# Mutating a minibinder against regulatory protein zeste

The target is regulatory protein zeste from Macrosiphum euphorbiae, possibly a single domain of it.

Target sequence: MSCEKRKKSQSVTNDQKTAMVDFLNNHSDLLKGKHSATFTKHIAAKQWQELTDLLNSIPGPIKYWKAWRRVRTNKLKFILKRIFMIDEIGNDDI

Starting minibinder: GVSEEVKSRARYRILRLVFFNDRATARDVFRIIFSVAVEYGLSEEEAEELFDYVMAMLMLGAGAYNQPEPLRRLRRRFRRFLRRQYRRLRQ

All structures and binding outcomes here are computational predictions, and none has been measured.

1. The first mutant combines G61N and L74P. Binder Gly61, in helix 3, grazes target Leu31, Lys32, Arg72, Thr73 and Leu76, while Leu74, in helix 4, rests against target Ile83 and Phe84. The mutant ranks worse, so the starting design remains the current lead. No reliable pose emerges. Proline could disrupt helix 4 and remove a hydrophobic contact, but the asparagine may share the blame.

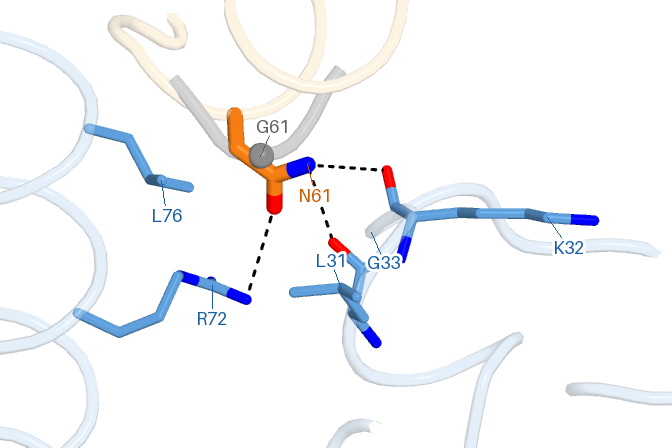
G61N beside target Leu31, Lys32, Gly33, Arg72 and Leu76, with the old side chain gray, the new one orange and target residues blue, as in every close-up. In every panel, a dashed line is a polar contact in that particular model; the text follows the consensus of the predictions, so the two can differ.

2. A64S and R84L alter a binder loop alanine that brushes target Leu80 and a helix 4 arginine that brushes target Asp93. Predicted binding is essentially unchanged, and neither edit is kept. Ser64 makes no persistent contact and Leu84 only skims target Ile94, so both positions seem peripheral.

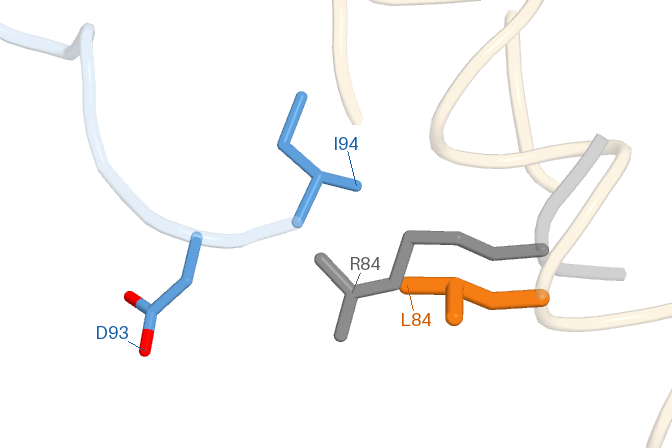
R84L with target Asp93 and Ile94.

3. Next come T25D, D52E and L60E. The binder's loop residue Thr25 lightly touches target Arg82; in helix 3, Asp52 has no regular partner and Leu60 lies against target Lys32. This is a better predicted binder and becomes the current lead. The edited positions keep much the same contacts, while binder Leu15 gains target Leu31. Acids near an arginine and a lysine may improve the electrostatics, although neither forms a salt bridge and no single edit can be credited.

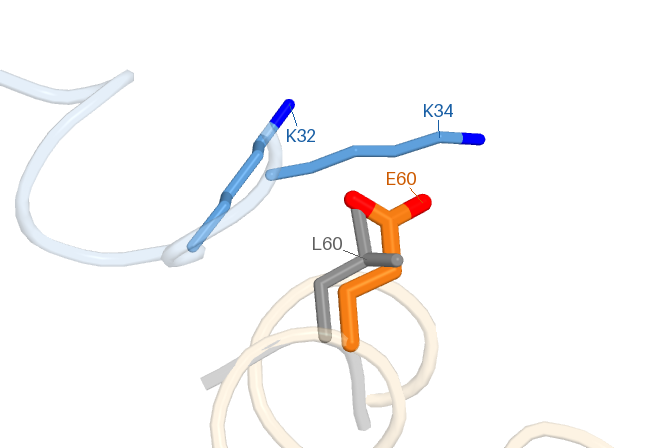
L60E with target Lys32 and Lys34.

4. In helix 1, F19Y adds a hydroxyl to a ring that contacts target Val21, Lys75 and Leu76, with a backbone hydrogen bond to Lys75. F30L, in helix 2, replaces a ring touching target Ile94. The mutant ranks about level and is set aside. Both replacements preserve those contacts, which suggests room for conservative changes.

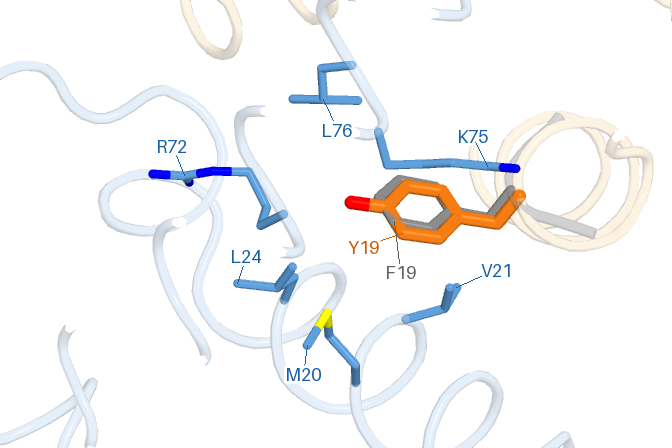
F19Y among target Met20, Val21, Leu24, Arg72, Lys75 and Leu76.

5. This mutant carries A24P, P68E and Y86F. Ala24, in a binder loop, has a backbone hydrogen bond with target Arg82; Pro68 and Tyr86, in helix 4, have no lasting target contacts. The modelled interaction is about as strong as before, and the current lead stands. Pro24 keeps the bond and adds target Ile79, so the loop apparently accepts a proline. Binder Asp22 loses its salt bridge to target Lys75 with no evident net cost.

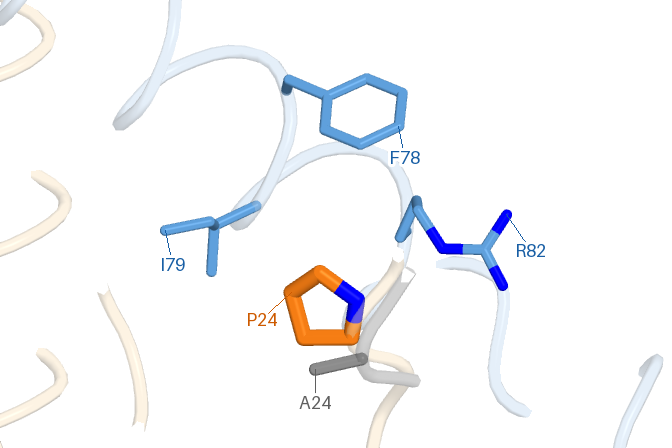
A24P with target Phe78, Ile79 and Arg82.

6. N21D changes a binder loop residue at the edge of target Lys75, and A26K a helix 2 residue nestled against target Ile83 and Ile86. Little change in affinity is expected, and the edits are dropped. Asp21 finds no stable partner and Lys26 merely grazes target Arg82. Binder Arg16, Phe19 and Leu58 pick up contacts, perhaps offsetting the lost packing and several lost polar links.

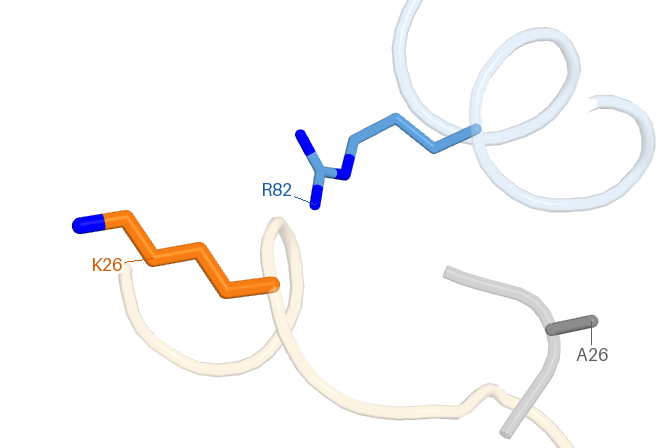
A26K near target Arg82, with the old binder superimposed on the new pose.

7. D22T removes the binder loop carboxylate that pairs with target Lys17 and Lys75, and M57Q replaces a helix 3 methionine lying on target Leu31. The pair is expected to reduce affinity and is not retained. Thr22 still touches Lys75 but cannot form salt bridges, and Gln57 presents a polar side chain to Leu31. Either could matter, though mutants 5 and 6 tolerated losing the Lys75 bridge.

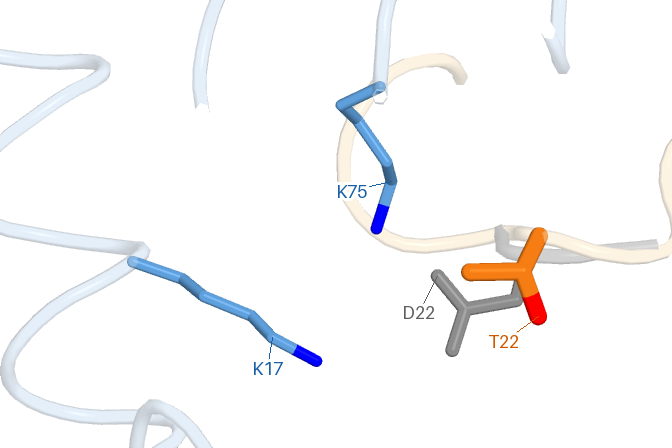
D22T with target Lys17 and Lys75.

8. L58I and L82V affect a helix 3 leucine touching target Ile79 and a helix 4 leucine with no regular target contact. The ranking hardly moves, nor does the current lead change. Ile58 contacts target Leu80 instead, and Val82 remains uninvolved. The hydrophobic patch seems to accept either side-chain shape at binder position 58.

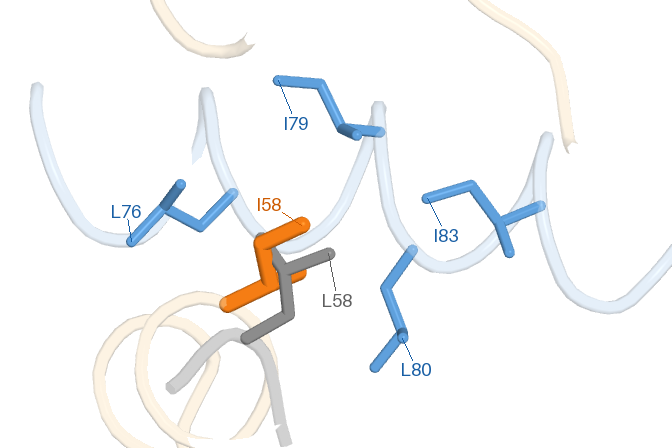
L58I facing target Leu76, Ile79, Leu80 and Ile83.

9. Here D22E, L58T and L71M are combined. Binder Asp22 bridges to target Lys17 and Lys75, Leu58 meets target Ile79, and Leu71, in helix 4, skims target Phe84. The result is a comparable predicted binder, which is not carried forward. Glu22 retains the Lys17 bridge, Thr58 reaches Ile79 and Leu80, and Met71 stays marginal. Threonine's methyl group may supply enough nonpolar surface here.

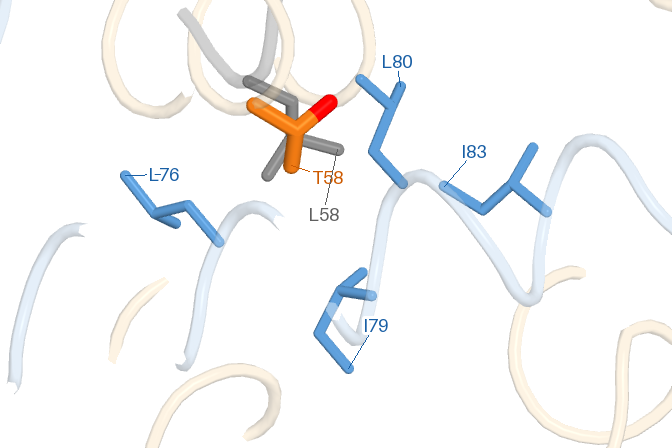
L58T facing target Leu76, Ile79, Leu80 and Ile83.

10. L58T now accompanies G61F, both in helix 3. Binder Leu58 contacts target Ile79, while Gly61 has only glancing contact around target Leu31, Lys32 and Leu76. The modelled interaction gets much stronger, making this the current lead. Phe61 settles against those three residues, whereas Thr58 makes only light contacts. Binder Arg11 gains a hydrogen bond to target Asn25 and packing with Leu31, while binder Tyr12 lets go of target Asp22. The ring probably fills space that glycine left empty. It is the likelier cause, since L58T appeared in a neutral mutant, but it is not tested alone.

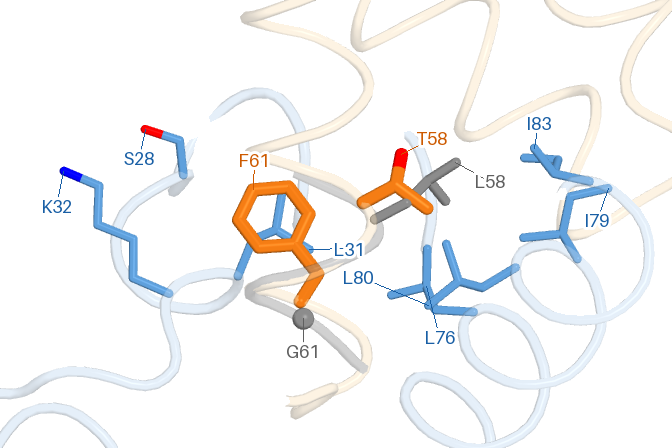
G61F and L58T with target Ser28, Leu31, Lys32, Leu76, Ile79, Leu80 and Ile83.

11. R11S shortens the helix 1 arginine that hydrogen-bonds to target Asn25 and leans on Leu31. F61K replaces the ring lying against target Leu31, Lys32 and Leu76. The mutant ranks about the same and is not adopted. Ser11 still bonds to Asn25. Lys61 keeps the ring's partners, adds target Gly33 and Arg72, and hydrogen-bonds to the backbone of target Leu30. Despite Arg72's like charge nearby, lysine's long aliphatic stem seems able to fill the site, so aromaticity may be optional.

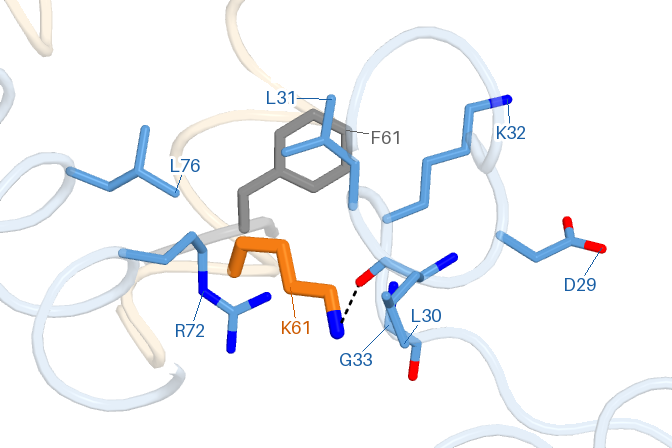
F61K among target Asp29, Leu30, Leu31, Lys32, Gly33, Arg72 and Leu76.

12. The edits are F19Y, D22N and R84L. Binder Phe19 now sits among target Lys17, Met20, Val21, Leu24, Arg72 and Lys75. Binder Asp22 only brushes target Phe78 and Arg82, and Arg84 touches target Ile94 and bonds to its backbone. A weaker binder is expected, so the current lead stays. Tyr19 loses Arg72, Asn22 remains peripheral, and Leu84 disengages, as do binder Arg27 and Phe30 from the target's tail. F19Y and R84L both appeared in neutral mutants of earlier leads, casting some suspicion on the lost charge at 22, but the contacts do not settle it.

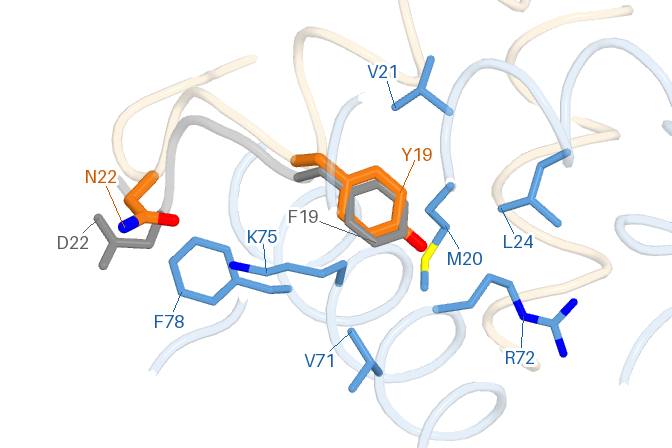
F19Y and D22N with target Met20, Val21, Leu24, Val71, Arg72, Lys75 and Phe78.

13. F19L, D25N and F61G alter binder Phe19 in its niche around target Val21 and Lys75, Asp25 beside target Ile89, and Phe61 on target Leu31, Lys32 and Leu76. This is a poorer predicted binder and is discarded. Leu19 contacts just Leu76, Asn25 moves to target Ile79, and Gly61 makes a backbone-to-backbone hydrogen bond with Lys32. Binder Arg11 loses its hydrogen bond to target Asn25 and its packing with Leu31. Reduced hydrophobic burial is a plausible cause, though the edits cannot be separated here.

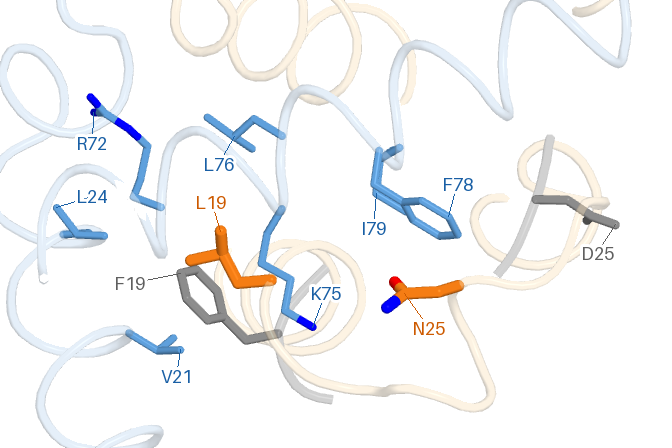
F19L and D25N with target Val21, Leu24, Arg72, Lys75, Leu76, Phe78 and Ile79.

14. T58M lengthens a binder side chain that skims target Leu76, Ile79 and Leu80, while R80N, in helix 4, replaces a hydrogen-bond partner of target Asn91. Expected affinity is similar, and neither edit is kept. Met58 lies against target Leu76, Leu80 and Ile83, and Asn80 has no consistent contact. The gain and loss may cancel, or both may be small.

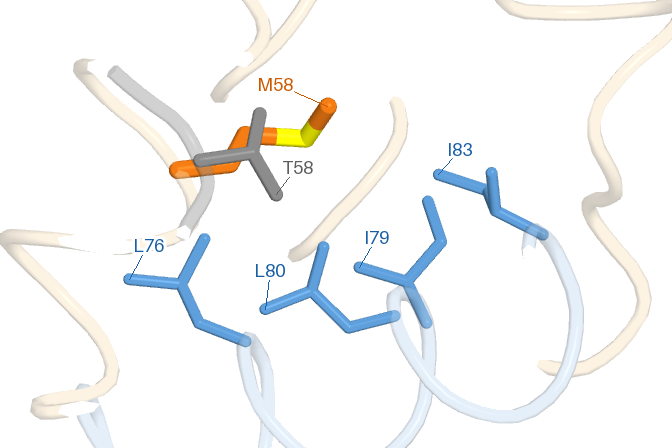
T58M facing target Leu76, Ile79, Leu80 and Ile83.

15. R11P is paired with A62G. Binder Arg11 engages target Asn25 and Leu31, and Ala62, in helix 3, fits against target Leu76 and Lys77. The mutant ranks far worse and is rejected. Pro11 no longer holds the target, Gly62 only grazes target Leu80, and binder Leu15, Val18 and Phe19 also lose contacts. Serine was tolerated at 11, so the arginine itself seems dispensable. Proline may distort helix 1, while glycine removes a packed methyl group and may loosen helix 3.

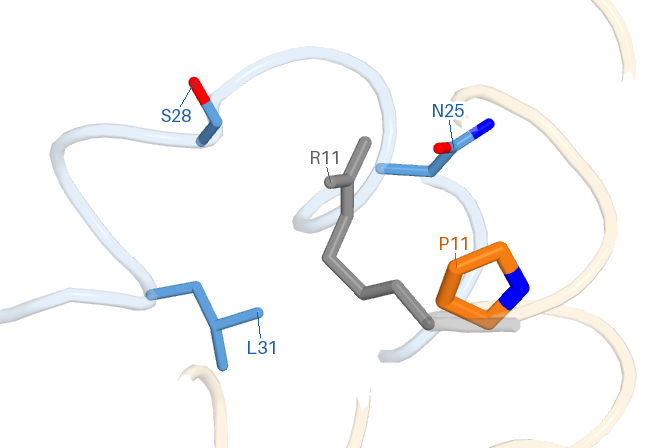
R11P with target Asn25, Ser28 and Leu31.

16. A26G and F81E remove the binder methyl group against target Ile83 and Ile86 and a helix 4 ring against target Ile94. Predicted binding stays about level, leaving the current lead in place. The pose shifts, with Gly26 brushing target Arg82 and Met85 and Glu81 making no regular contact. Binder Tyr12 regains target Asp22 as Arg11 loses contacts, so an alternative seating may compensate.

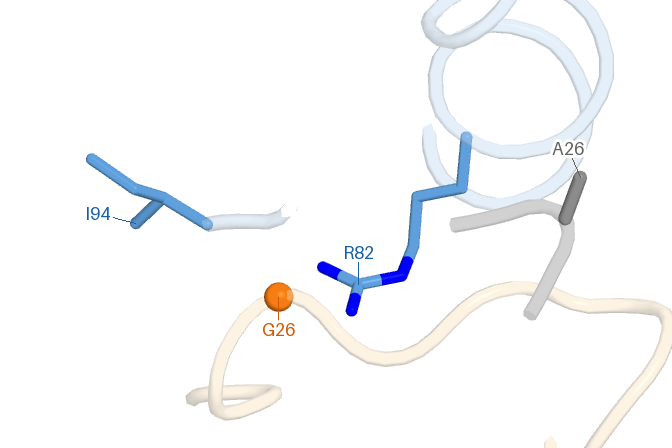
A26G with target Arg82 and Ile94, the old binder superimposed on the new pose.

17. This mutant joins F20M, P70L and R73Y. Binder Phe20, in helix 1, contacts target Asn14 and Lys17; in helix 4, Pro70 meets target Phe84 and Arg73 forms a salt bridge with target Asp87. The modelled interaction gets weaker, and the edits are left behind. Met20 and Leu70 keep the same partners, but Tyr73 trades the bridge for contact with target Ile86, and binder Phe19 loses Lys17. The lost charge pair or poorer packing near Lys17 could contribute.

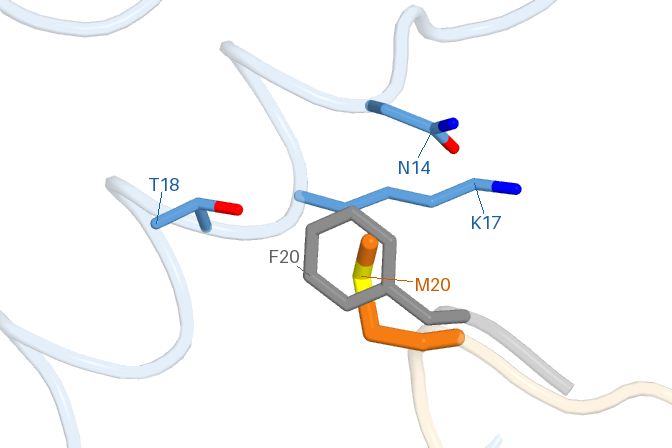
F20M with target Asn14, Lys17 and Thr18.

18. D25N and F61G are tried with binder Phe19 intact. Binder Asp25 contacts target Ile89, and Phe61 covers target Leu31, Lys32 and Leu76. The pair is expected to reduce affinity sharply and is not kept. Asn25 only skims target Arg82, Gly61 offers a backbone hydrogen bond to Lys32, and binder Arg11 again loses contacts with target Asn25 and Leu31. This largely mirrors mutant 10 and points to the emptied site at 61, although D25N may contribute. It also suggests that F19L was not the main problem in mutant 13.

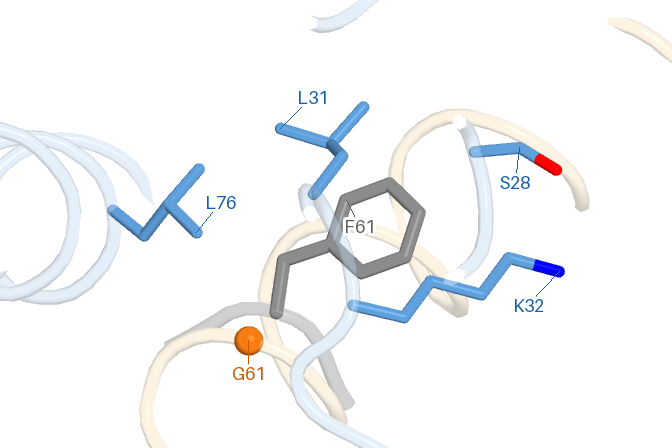
F61G with target Ser28, Leu31, Lys32 and Leu76.

19. D28S changes a helix 2 residue without a regular target partner, and T58L replaces the binder threonine skimming target Leu76, Ile79 and Leu80. The mutant is expected to be a stronger binder and becomes the current lead. Leu58 sits against Leu80, binder Met57 regains target Leu31, and Ser28 stays out of contact. Binder Arg73 loses its bridge to target Asp87, so that pair seems dispensable. Leucine may fit the hydrophobic patch better, but other exchanges at 58 came in neutral mutants, and an indirect effect of D28S remains possible.

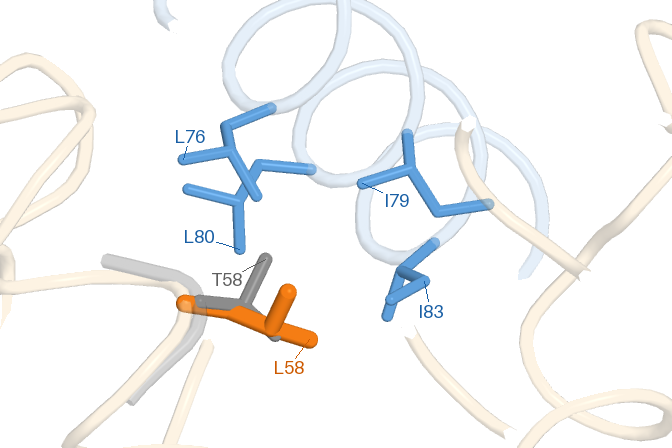
T58L facing target Leu76, Ile79, Leu80 and Ile83.

Mutant 19 is the best design overall, ranking far better than the start, with a confidently predicted interface. It carries T25D, D28S, D52E, L60E and G61F, with position 58 back to leucine.

Final minibinder: GVSEEVKSRARYRILRLVFFNDRADARSVFRIIFSVAVEYGLSEEEAEELFEYVMAMLMEFAGAYNQPEPLRRLRRRFRRFLRRQYRRLRQ

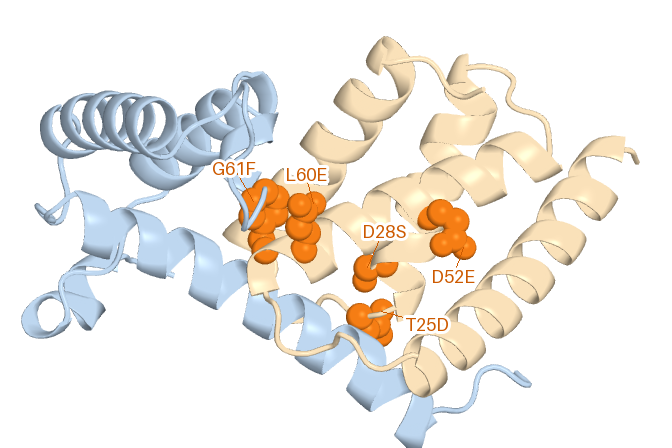
The final complex, with the target pale blue, the binder pale orange and side chains that differ from the start shown as orange spheres.

The predictions favor a binder that covers the target's hydrophobic helical surfaces. The clearest preference is for a substantial side chain at binder position 61, against target Leu31, Arg72 and Leu76: phenylalanine suits it, and lysine appears tolerated. Around it, binder Met57, Leu58, Met59 and Ala62 supply nonpolar contacts to target Leu31, Leu80 and Lys77, with position 58 accepting several shapes. Binder Ala26, Val29, Tyr65, Pro70 and Leu74 extend the cover over target Ile83 and Phe84.

On helix 1, the modelled interface uses hydrophobic residues at 15 and 18, rings at 19 and 20, and a hydrogen-bonding side chain at 11 for target Asn25. Acids at binder positions 22, 25 and 60 are compatible with the nearby basic target surface, although individual salt bridges come and go. The predictions argue most against returning to glycine at 61. They also caution against proline at helical positions 11 and 74, glycine at 62 and removing the charge at 22, each seen only alongside other edits.